The target is a DUF7660 family protein from an unclassified Pseudomonas, and the sequence used here may be a single domain of it. The site spans several helices and neighbouring loops, with an acidic stretch beside a more hydrophobic surface.

Target sequence: MDLQTLLHQVHDDQTFLRFARALMADKTAHSSESTEWQNDTVEGFLESAIAWAEDSDFGIGQGLQPSNPWQQFAVFLYCGKIYE

The starting binder, an antibody Fv: VH: EVQLQQSGPELVQPGASVKISCKTSGYTSSDYDIHWVKQSHGKSLEWIGGIYPRRDSISYKQSFKDKATLTVDKSSSTAYMELNSLTSEDSAVYYCATGMLYYWGQGTLVTVSA VL: DILLTQSPAILSVSPGERVSFSCRASQSVDILLHWFQQRINGSPRLLIEYATWLASGIPSRFSGSGSGTDFTLTINSVESEDIADYYCQQELNRLKTFGSGTKLEIK

The two are predicted to dock like this:
């Protein structure tokens, strides 16, 4: 099951951890020279995730709901991979 | 319910300036983003710039950096865009939006004519 | 800048038909691609976010697919109220880019 599908299904701690493990496996499967991951350091990953959260108000404006904070945090982690 | 109410249509002469307002109500976050989008008649949507309150910054598309000035009055929940040195190419409908681009105002028609 | 190319420019279909809108990005935007509807004299309306997520209040006949550079918006059974322009929009970074748009006409 791909990352985007797992991300969409996040709604509790179990589905969040399933997504998080898949995100970890995705990083392990890609070399440091791959362009799919924007960040190769913990600091860079966190910087990208924080930037998305600040730009988007944790996705609330983009339709993410405070009633599902697990998905907000999952998108936060995903944006550590891809957001500039 | 989130609502963005923009100021009314403007008819202005070339070389003048215009200031458009956008009042937001019903948004649950105190630190919401505001974006402005241009749409010339029969053309696509073009992002002008946005205010990102949590980063305390304003970003502009490069082509609009000398044309548009974005400000916000937090006490009245009203954002403003000022367009300077108007030409006929600035005639368009201008939208404000928040929640990235989830919620949109009704648009403000600006007509620049001799 | 990331360029979004939409094709075709105009789609003309009969009510009840399935229709698909194409959006191609000049570089990967991963899933940070959204779809908007704009009816005549109306403001843009969000249909699909994160490439495939149906926005709140949008009818289930709308769906999105794709990731990376190639994206598709689909209306499974077109209704007369779907007459509009459709735009894709990317958010990979702070600079937002809209596609050129596709006009949907109903015969």

Nothing here was measured: every structure and outcome is a computed prediction. Numbering runs sequentially along each chain rather than following an antibody scheme. Binder residues are marked heavy or light, and unmarked residues belong to the target.

In the starting model, heavy Arg54 and heavy Arg55 formed salt bridges with Asp57 and Asp55, respectively. Light Ile31 lay against Gln4 and Tyr78, while light Trp53 covered a patch including Leu7 and His8. This antibody was the first lead, and each design was built on the current lead and compared with it.

The first design combined heavy Tyr52Arg, heavy Tyr102Arg and light Leu92Phe, and it ranked lower. Heavy Tyr52 had rested on Asp55, heavy Tyr102 on the loop from Gly61 to Gly63, and light Leu92 had shared a backbone hydrogen bond with Glu84. The variant could not be placed reliably, so lost aromatic packing is only a possible cause.

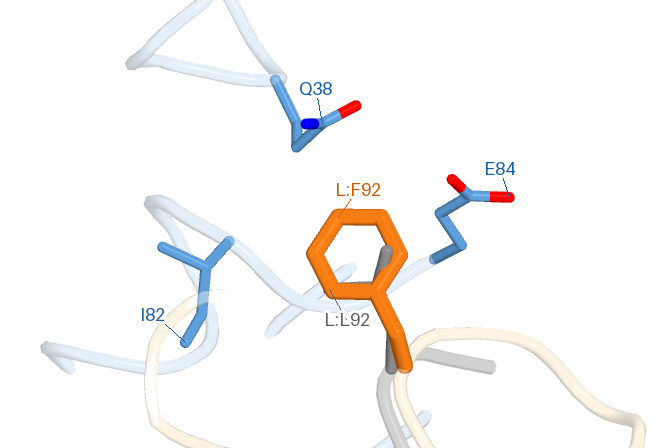
Light Leu92Phe overlaid on the earlier pose, with the old side chain gray, the new one orange, and target Gln38, Ile82 and Glu84 blue. Here and below, any dashes link polar atoms that lie close in one sampled model; the text goes by what most predictions agree on, which may be fewer bonds.

Light Ala51Ile, in CDR-L2, was far inferior by the score. The alanine had no steady contact with the target, and the variant's pose was uncertain, so the contacts do not explain the drop.

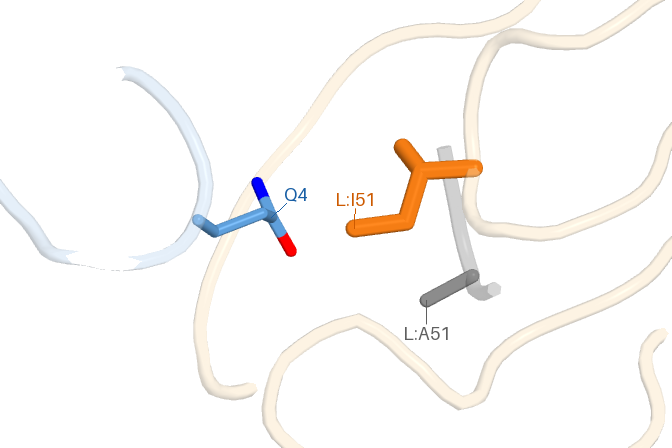
Light Ala51Ile with target Gln4.

Heavy Ser29Asp, heavy Asp33Lys and light Leu92Tyr together were strongly disfavored by the calculation. Heavy Ser29 had hydrogen-bonded to Asp57, and an aspartate there might repel that partner. Heavy Asp33 had only grazed Asp55, while light Leu92 had held Glu84 through its backbone. No dependable pose emerged, and no one edit can be blamed.

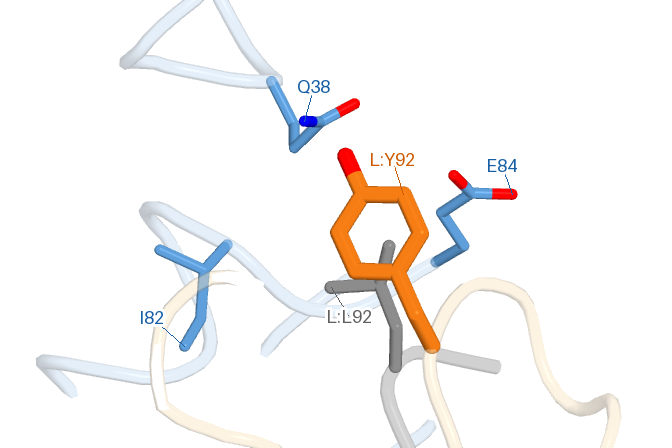
Light Leu92Tyr overlaid on the earlier pose, with target Gln38, Ile82 and Glu84.

Pairing heavy Tyr102Trp with light Asp30Ser was predicted to diminish binding sharply. Light Asp30 had hydrogen-bonded to Tyr78 and touched Ile82. Serine may be too short for that role, or tryptophan too bulky against the Gly61 loop, but the model was too uncertain to tell.

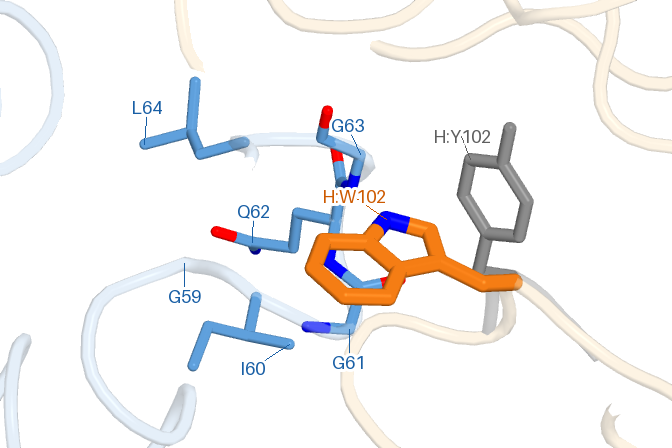
Heavy Tyr102Trp overlaid on the earlier pose, with target Gly59 through Leu64.

Next came heavy Tyr32Leu, heavy Met100Gly and light Ala51Ile, which ranked higher and became the current lead. In CDR-H3, heavy Met100 had lain against Asp55, Ser56 and Gln62, whereas glycine made a backbone-to-backbone hydrogen bond with Ser56. Heavy Leu32 brushed Asp57, and light Ile51 settled against His8.

The pose shifted as well. Heavy Tyr27 reached Leu64, heavy Asp33 came close to the like-charged Asp57, and both heavy Tyr102 and light Tyr50 lost contacts with Gln62. Removing the methionine side chain may have let the loop approach more closely, although this design did not isolate that edit. Light Ala51Ile had fared badly alone, which suggests that its effect depends on the accompanying changes.

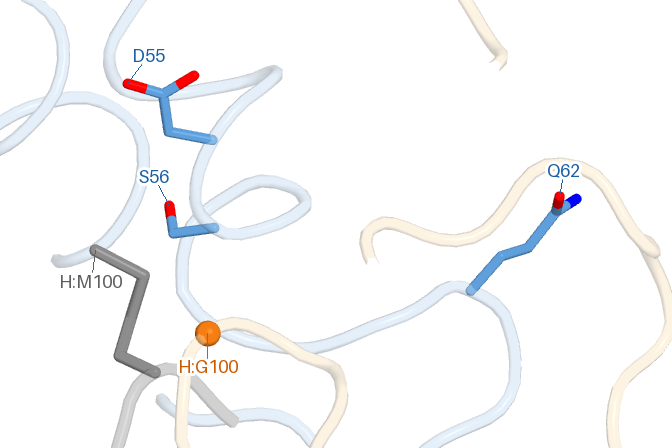
Heavy Met100Gly with target Asp55, Ser56 and Gln62.

Heavy Asp33Asn, in CDR-H1, was predicted to stabilize the complex and was carried forward. Asparagine is about the size of aspartate, but it is neutral and its side chain can donate hydrogen bonds. It bonded to the backbones of Glu54 and Asp55, while its own backbone bonded to Asp57. Heavy Leu32 and heavy Gly100 also engaged Asp57, though heavy His35 and light Arg94 lost hydrogen bonds. Relieving charge repulsion probably helped the heavy chain close around the acidic stretch.

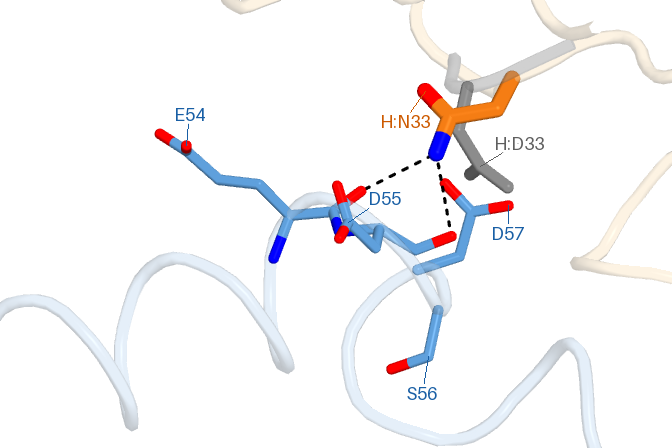
Heavy Asp33Asn with target Glu54, Asp55, Ser56 and Asp57.

A design carrying heavy Leu32His, heavy Gly100Ala and light Glu91Val ranked far lower. The antibody adopted a different pose, in which heavy Ala100 met Tyr83 instead of Asp57. Heavy His32 merely skimmed Asp55, and light Val91 scarcely reached Gln38. Losing the arrangement around Asp57 is a plausible cause.

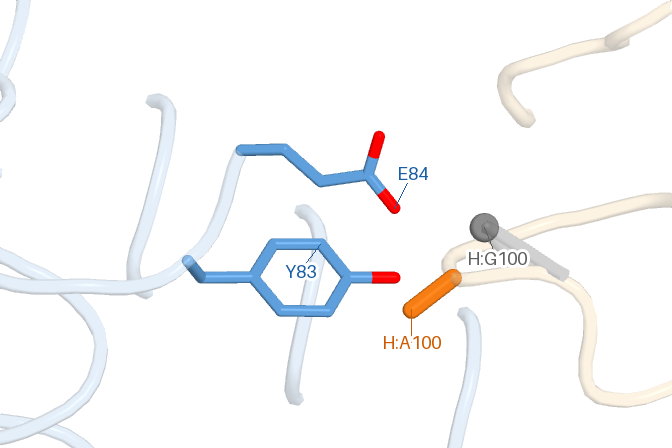
Heavy Gly100Ala with target Tyr83 and Glu84, the earlier binder overlaid on the new pose.

On its own, heavy Gly100Gln was inferior by the score. Glutamine lay against Asp55, Ser56 and Gln62, as methionine once had, but the backbone bond to Asp57 disappeared. Heavy Leu32 and heavy Asn33 lost their hold on Asp57 too. The added packing, even with gains at heavy Arg54 and light Arg94, apparently could not repay those losses.

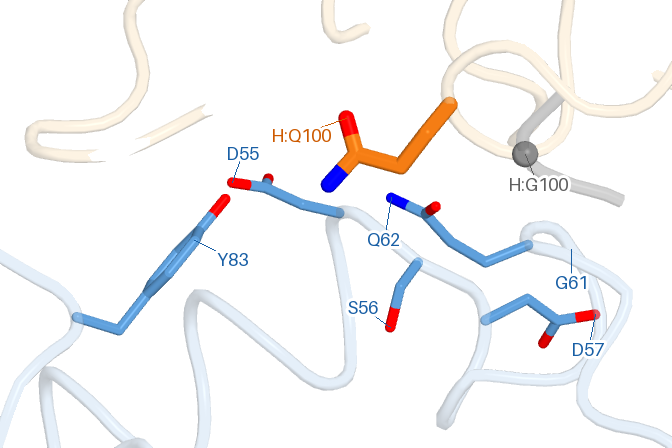
Heavy Gly100Gln with target Asp55, Ser56, Asp57 and Gln62.

Heavy Gly99Arg, light Leu92Val and light Arg94Ile were predicted to destabilize the complex greatly. In the current lead, heavy Gly99 shared a backbone hydrogen bond with Gly61, light Leu92 contacted Ile82 and Glu84, and light Arg94 formed a salt bridge with Glu47. Isoleucine cannot keep that bridge, and arginine might crowd CDR-H3, but there was no trustworthy pose to check.

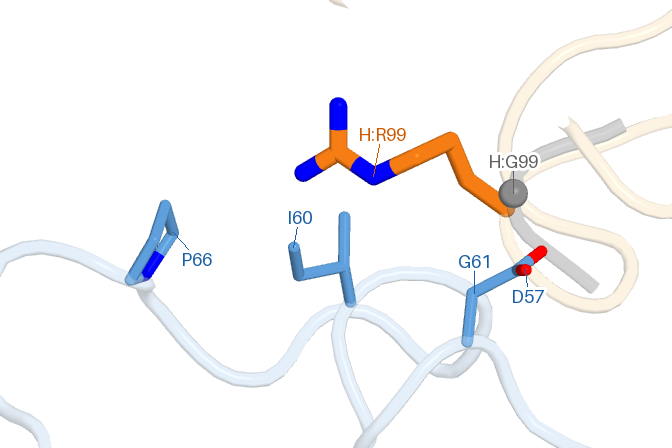
Heavy Gly99Arg overlaid on the earlier pose, with target Asp57, Ile60, Gly61 and Pro66.

The combination of heavy Gly99Arg, heavy Gly100His and light Ile31Val was disfavored by the calculation. In a different pose, heavy Arg99 paired with Glu47, heavy His100 leaned on Tyr83, and both hydrogen-bonded to Glu84. Light Val31 kept Gln4 but exchanged Leu7 and Tyr78 for Ile82. These contacts seem to have been a poor trade for the old ones, including the glycines' bonds to Gly61 and Asp57.

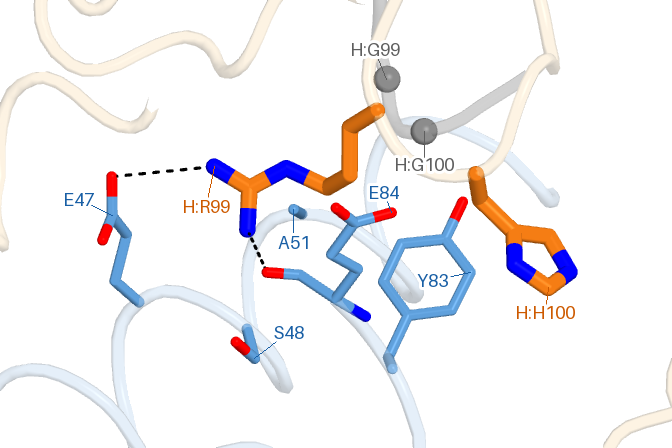
Heavy Gly99Arg and heavy Gly100His with target Glu47, Ala51, Tyr83 and Glu84, the earlier binder overlaid on the new pose.

Heavy Asp31Asn left the ranking essentially unchanged and was not kept. The aspartate had no stable target contact, and asparagine only grazed Asp57. The same substitution had helped at heavy position 33, so removing a negative charge appears to matter most where it directly faces the acidic surface.

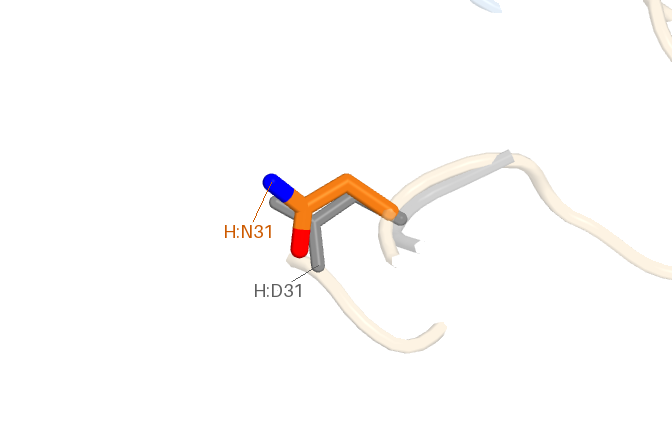
Heavy Asp31Asn, with no target residue near enough to draw.

With light Asp30Leu and light Arg94Asn, the design ranked much lower. Leucine cannot reproduce the aspartate's hydrogen bonds to Thr35 and Tyr78, and asparagine cannot form the arginine's salt bridge. Either substitution might have mattered, but the variant's placement was too doubtful to show how.

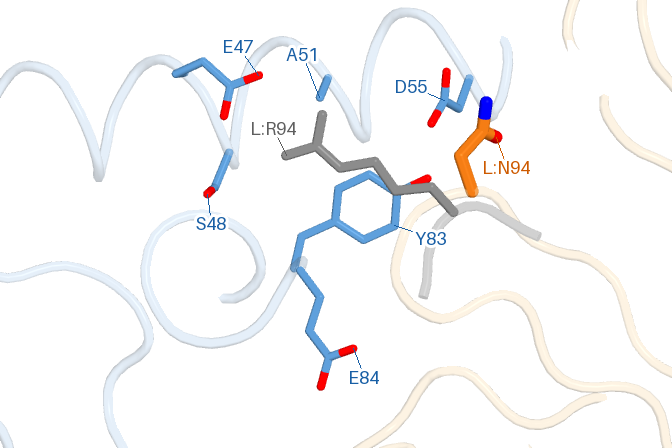
Light Arg94Asn overlaid on the earlier pose, with target Glu47, Asp55, Tyr83 and Glu84.

Heavy Asp31Ser, heavy Arg55Tyr and light Leu92Thr were predicted to diminish binding substantially. Heavy Ser31 made no steady contact. In CDR-H2, heavy Tyr55 still touched Glu54 but lacked the arginine's salt bridges to Glu54 and Asp55, and light Thr92 gave up Ile82 and Glu84. Heavy Asn33 also lost hydrogen bonds, although light Arg94 gained a bridge to Asp55. Losses on both chains may have contributed.

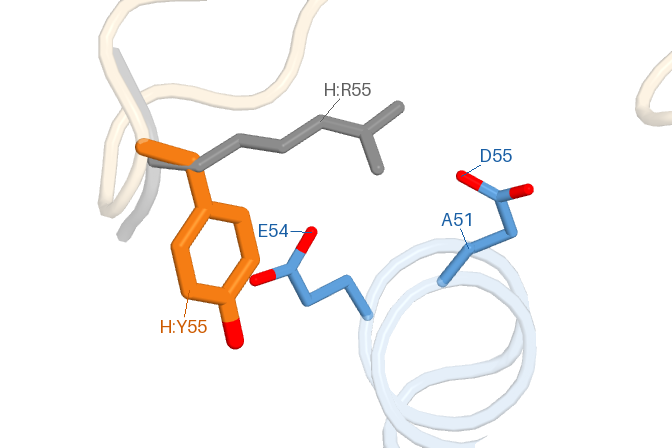
Heavy Arg55Tyr with target Ala51, Glu54 and Asp55.

The single edit heavy Gly100Leu was far inferior by the score. It yielded no reliable pose, but together with the glutamine result it suggests that a bulky side chain here obstructs the backbone's approach to Asp57.

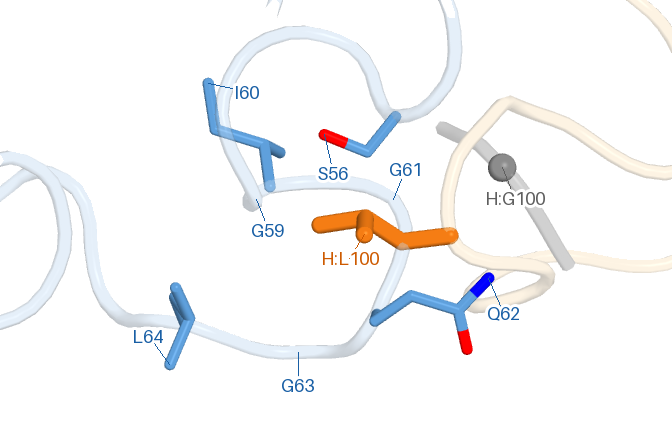
Heavy Gly100Leu overlaid on the earlier pose, with target Ser56 and Gly59 through Leu64.

Light Asp30Gly with light Asn93Thr was predicted to boost binding, and both edits entered the current lead. In CDR-L1, glycine surrendered the hydrogen bonds to Thr35 and Tyr78, but neighbouring light Ile31 gained a backbone bond to Tyr78 and contact with Val75. In CDR-L3, threonine rested against Glu84, which asparagine had hardly reached. Light Glu91 gained a hydrogen bond to Trp52, while light Arg94 lost its Glu47 bridge and, like light Leu32, its packing against Tyr83. The light chain may have found a closer fit, though neither edit was tested alone.

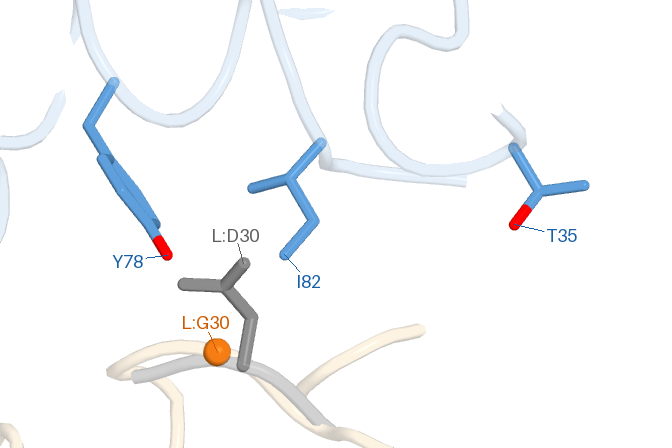
Light Asp30Gly with target Thr35, Tyr78 and Ile82.

Heavy Gly99Glu and light Ile31Met were heavily disfavored by the calculation. Heavy Gly99 had by now formed a backbone bond to Asp57, so glutamate would bring bulk and negative charge near an acid. Flexible methionine might also fit Gln4, Leu7, Val75 and Tyr78 less well than branched isoleucine. Without a credible pose, both explanations remain tentative.

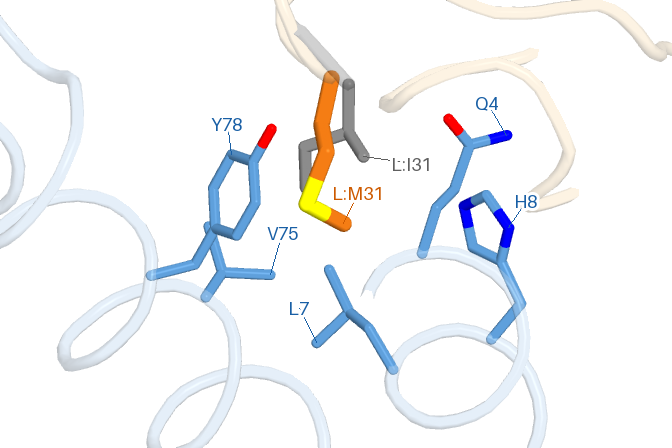
Light Ile31Met overlaid on the earlier pose, with target Gln4, Leu7, His8, Val75 and Tyr78.

The best design overall carried heavy Tyr32Leu, Asp33Asn and Met100Gly, together with light Asp30Gly, Ala51Ile and Asn93Thr. It ranked far higher than the start, and its interface was predicted with confidence.

Final sequence: VH: EVQLQQSGPELVQPGASVKISCKTSGYTSSDLNIHWVKQSHGKSLEWIGGIYPRRDSISYKQSFKDKATLTVDKSSSTAYMELNSLTSEDSAVYYCATGGLYYWGQGTLVTVSA VL: DILLTQSPAILSVSPGERVSFSCRASQSVGILLHWFQQRINGSPRLLIEYITWLASGIPSRFSGSGSGTDFTLTINSVESEDIADYYCQQELTRLKTFGSGTKLEIK

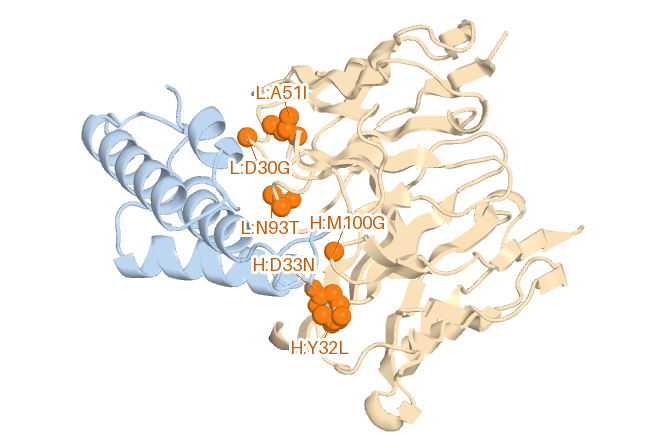
The final complex, with the target pale blue, the binder pale orange and the side chains that differ from the start as orange spheres.

At the target's acidic stretch from Glu54 to Asp57, the predictions favor neutral hydrogen bonding from heavy Asn33, positive charge from heavy Arg55 and light Arg94, and packing from heavy Leu32 and heavy Tyr52. They also favor glycines at heavy positions 99 and 100, whose backbones reached Asp57. On the helical surface around Leu7, His8, Val75 and Tyr78, the preferred design used hydrophobic light Ile31, Ile51 and Trp53, with glycine at light position 30. Light Tyr50 and light Glu91 hydrogen-bonded to Trp52, and light Leu92 and light Thr93 held Glu84.

The clearest things to avoid, according to the single-edit predictions, are a negative charge at heavy position 33 and bulk at heavy position 100. Designs replacing heavy Arg55, Gly99 or Tyr102, or light Ile31, Leu92 or Arg94, also ranked lower, but those edits always came with others, so the case for keeping each is less certain.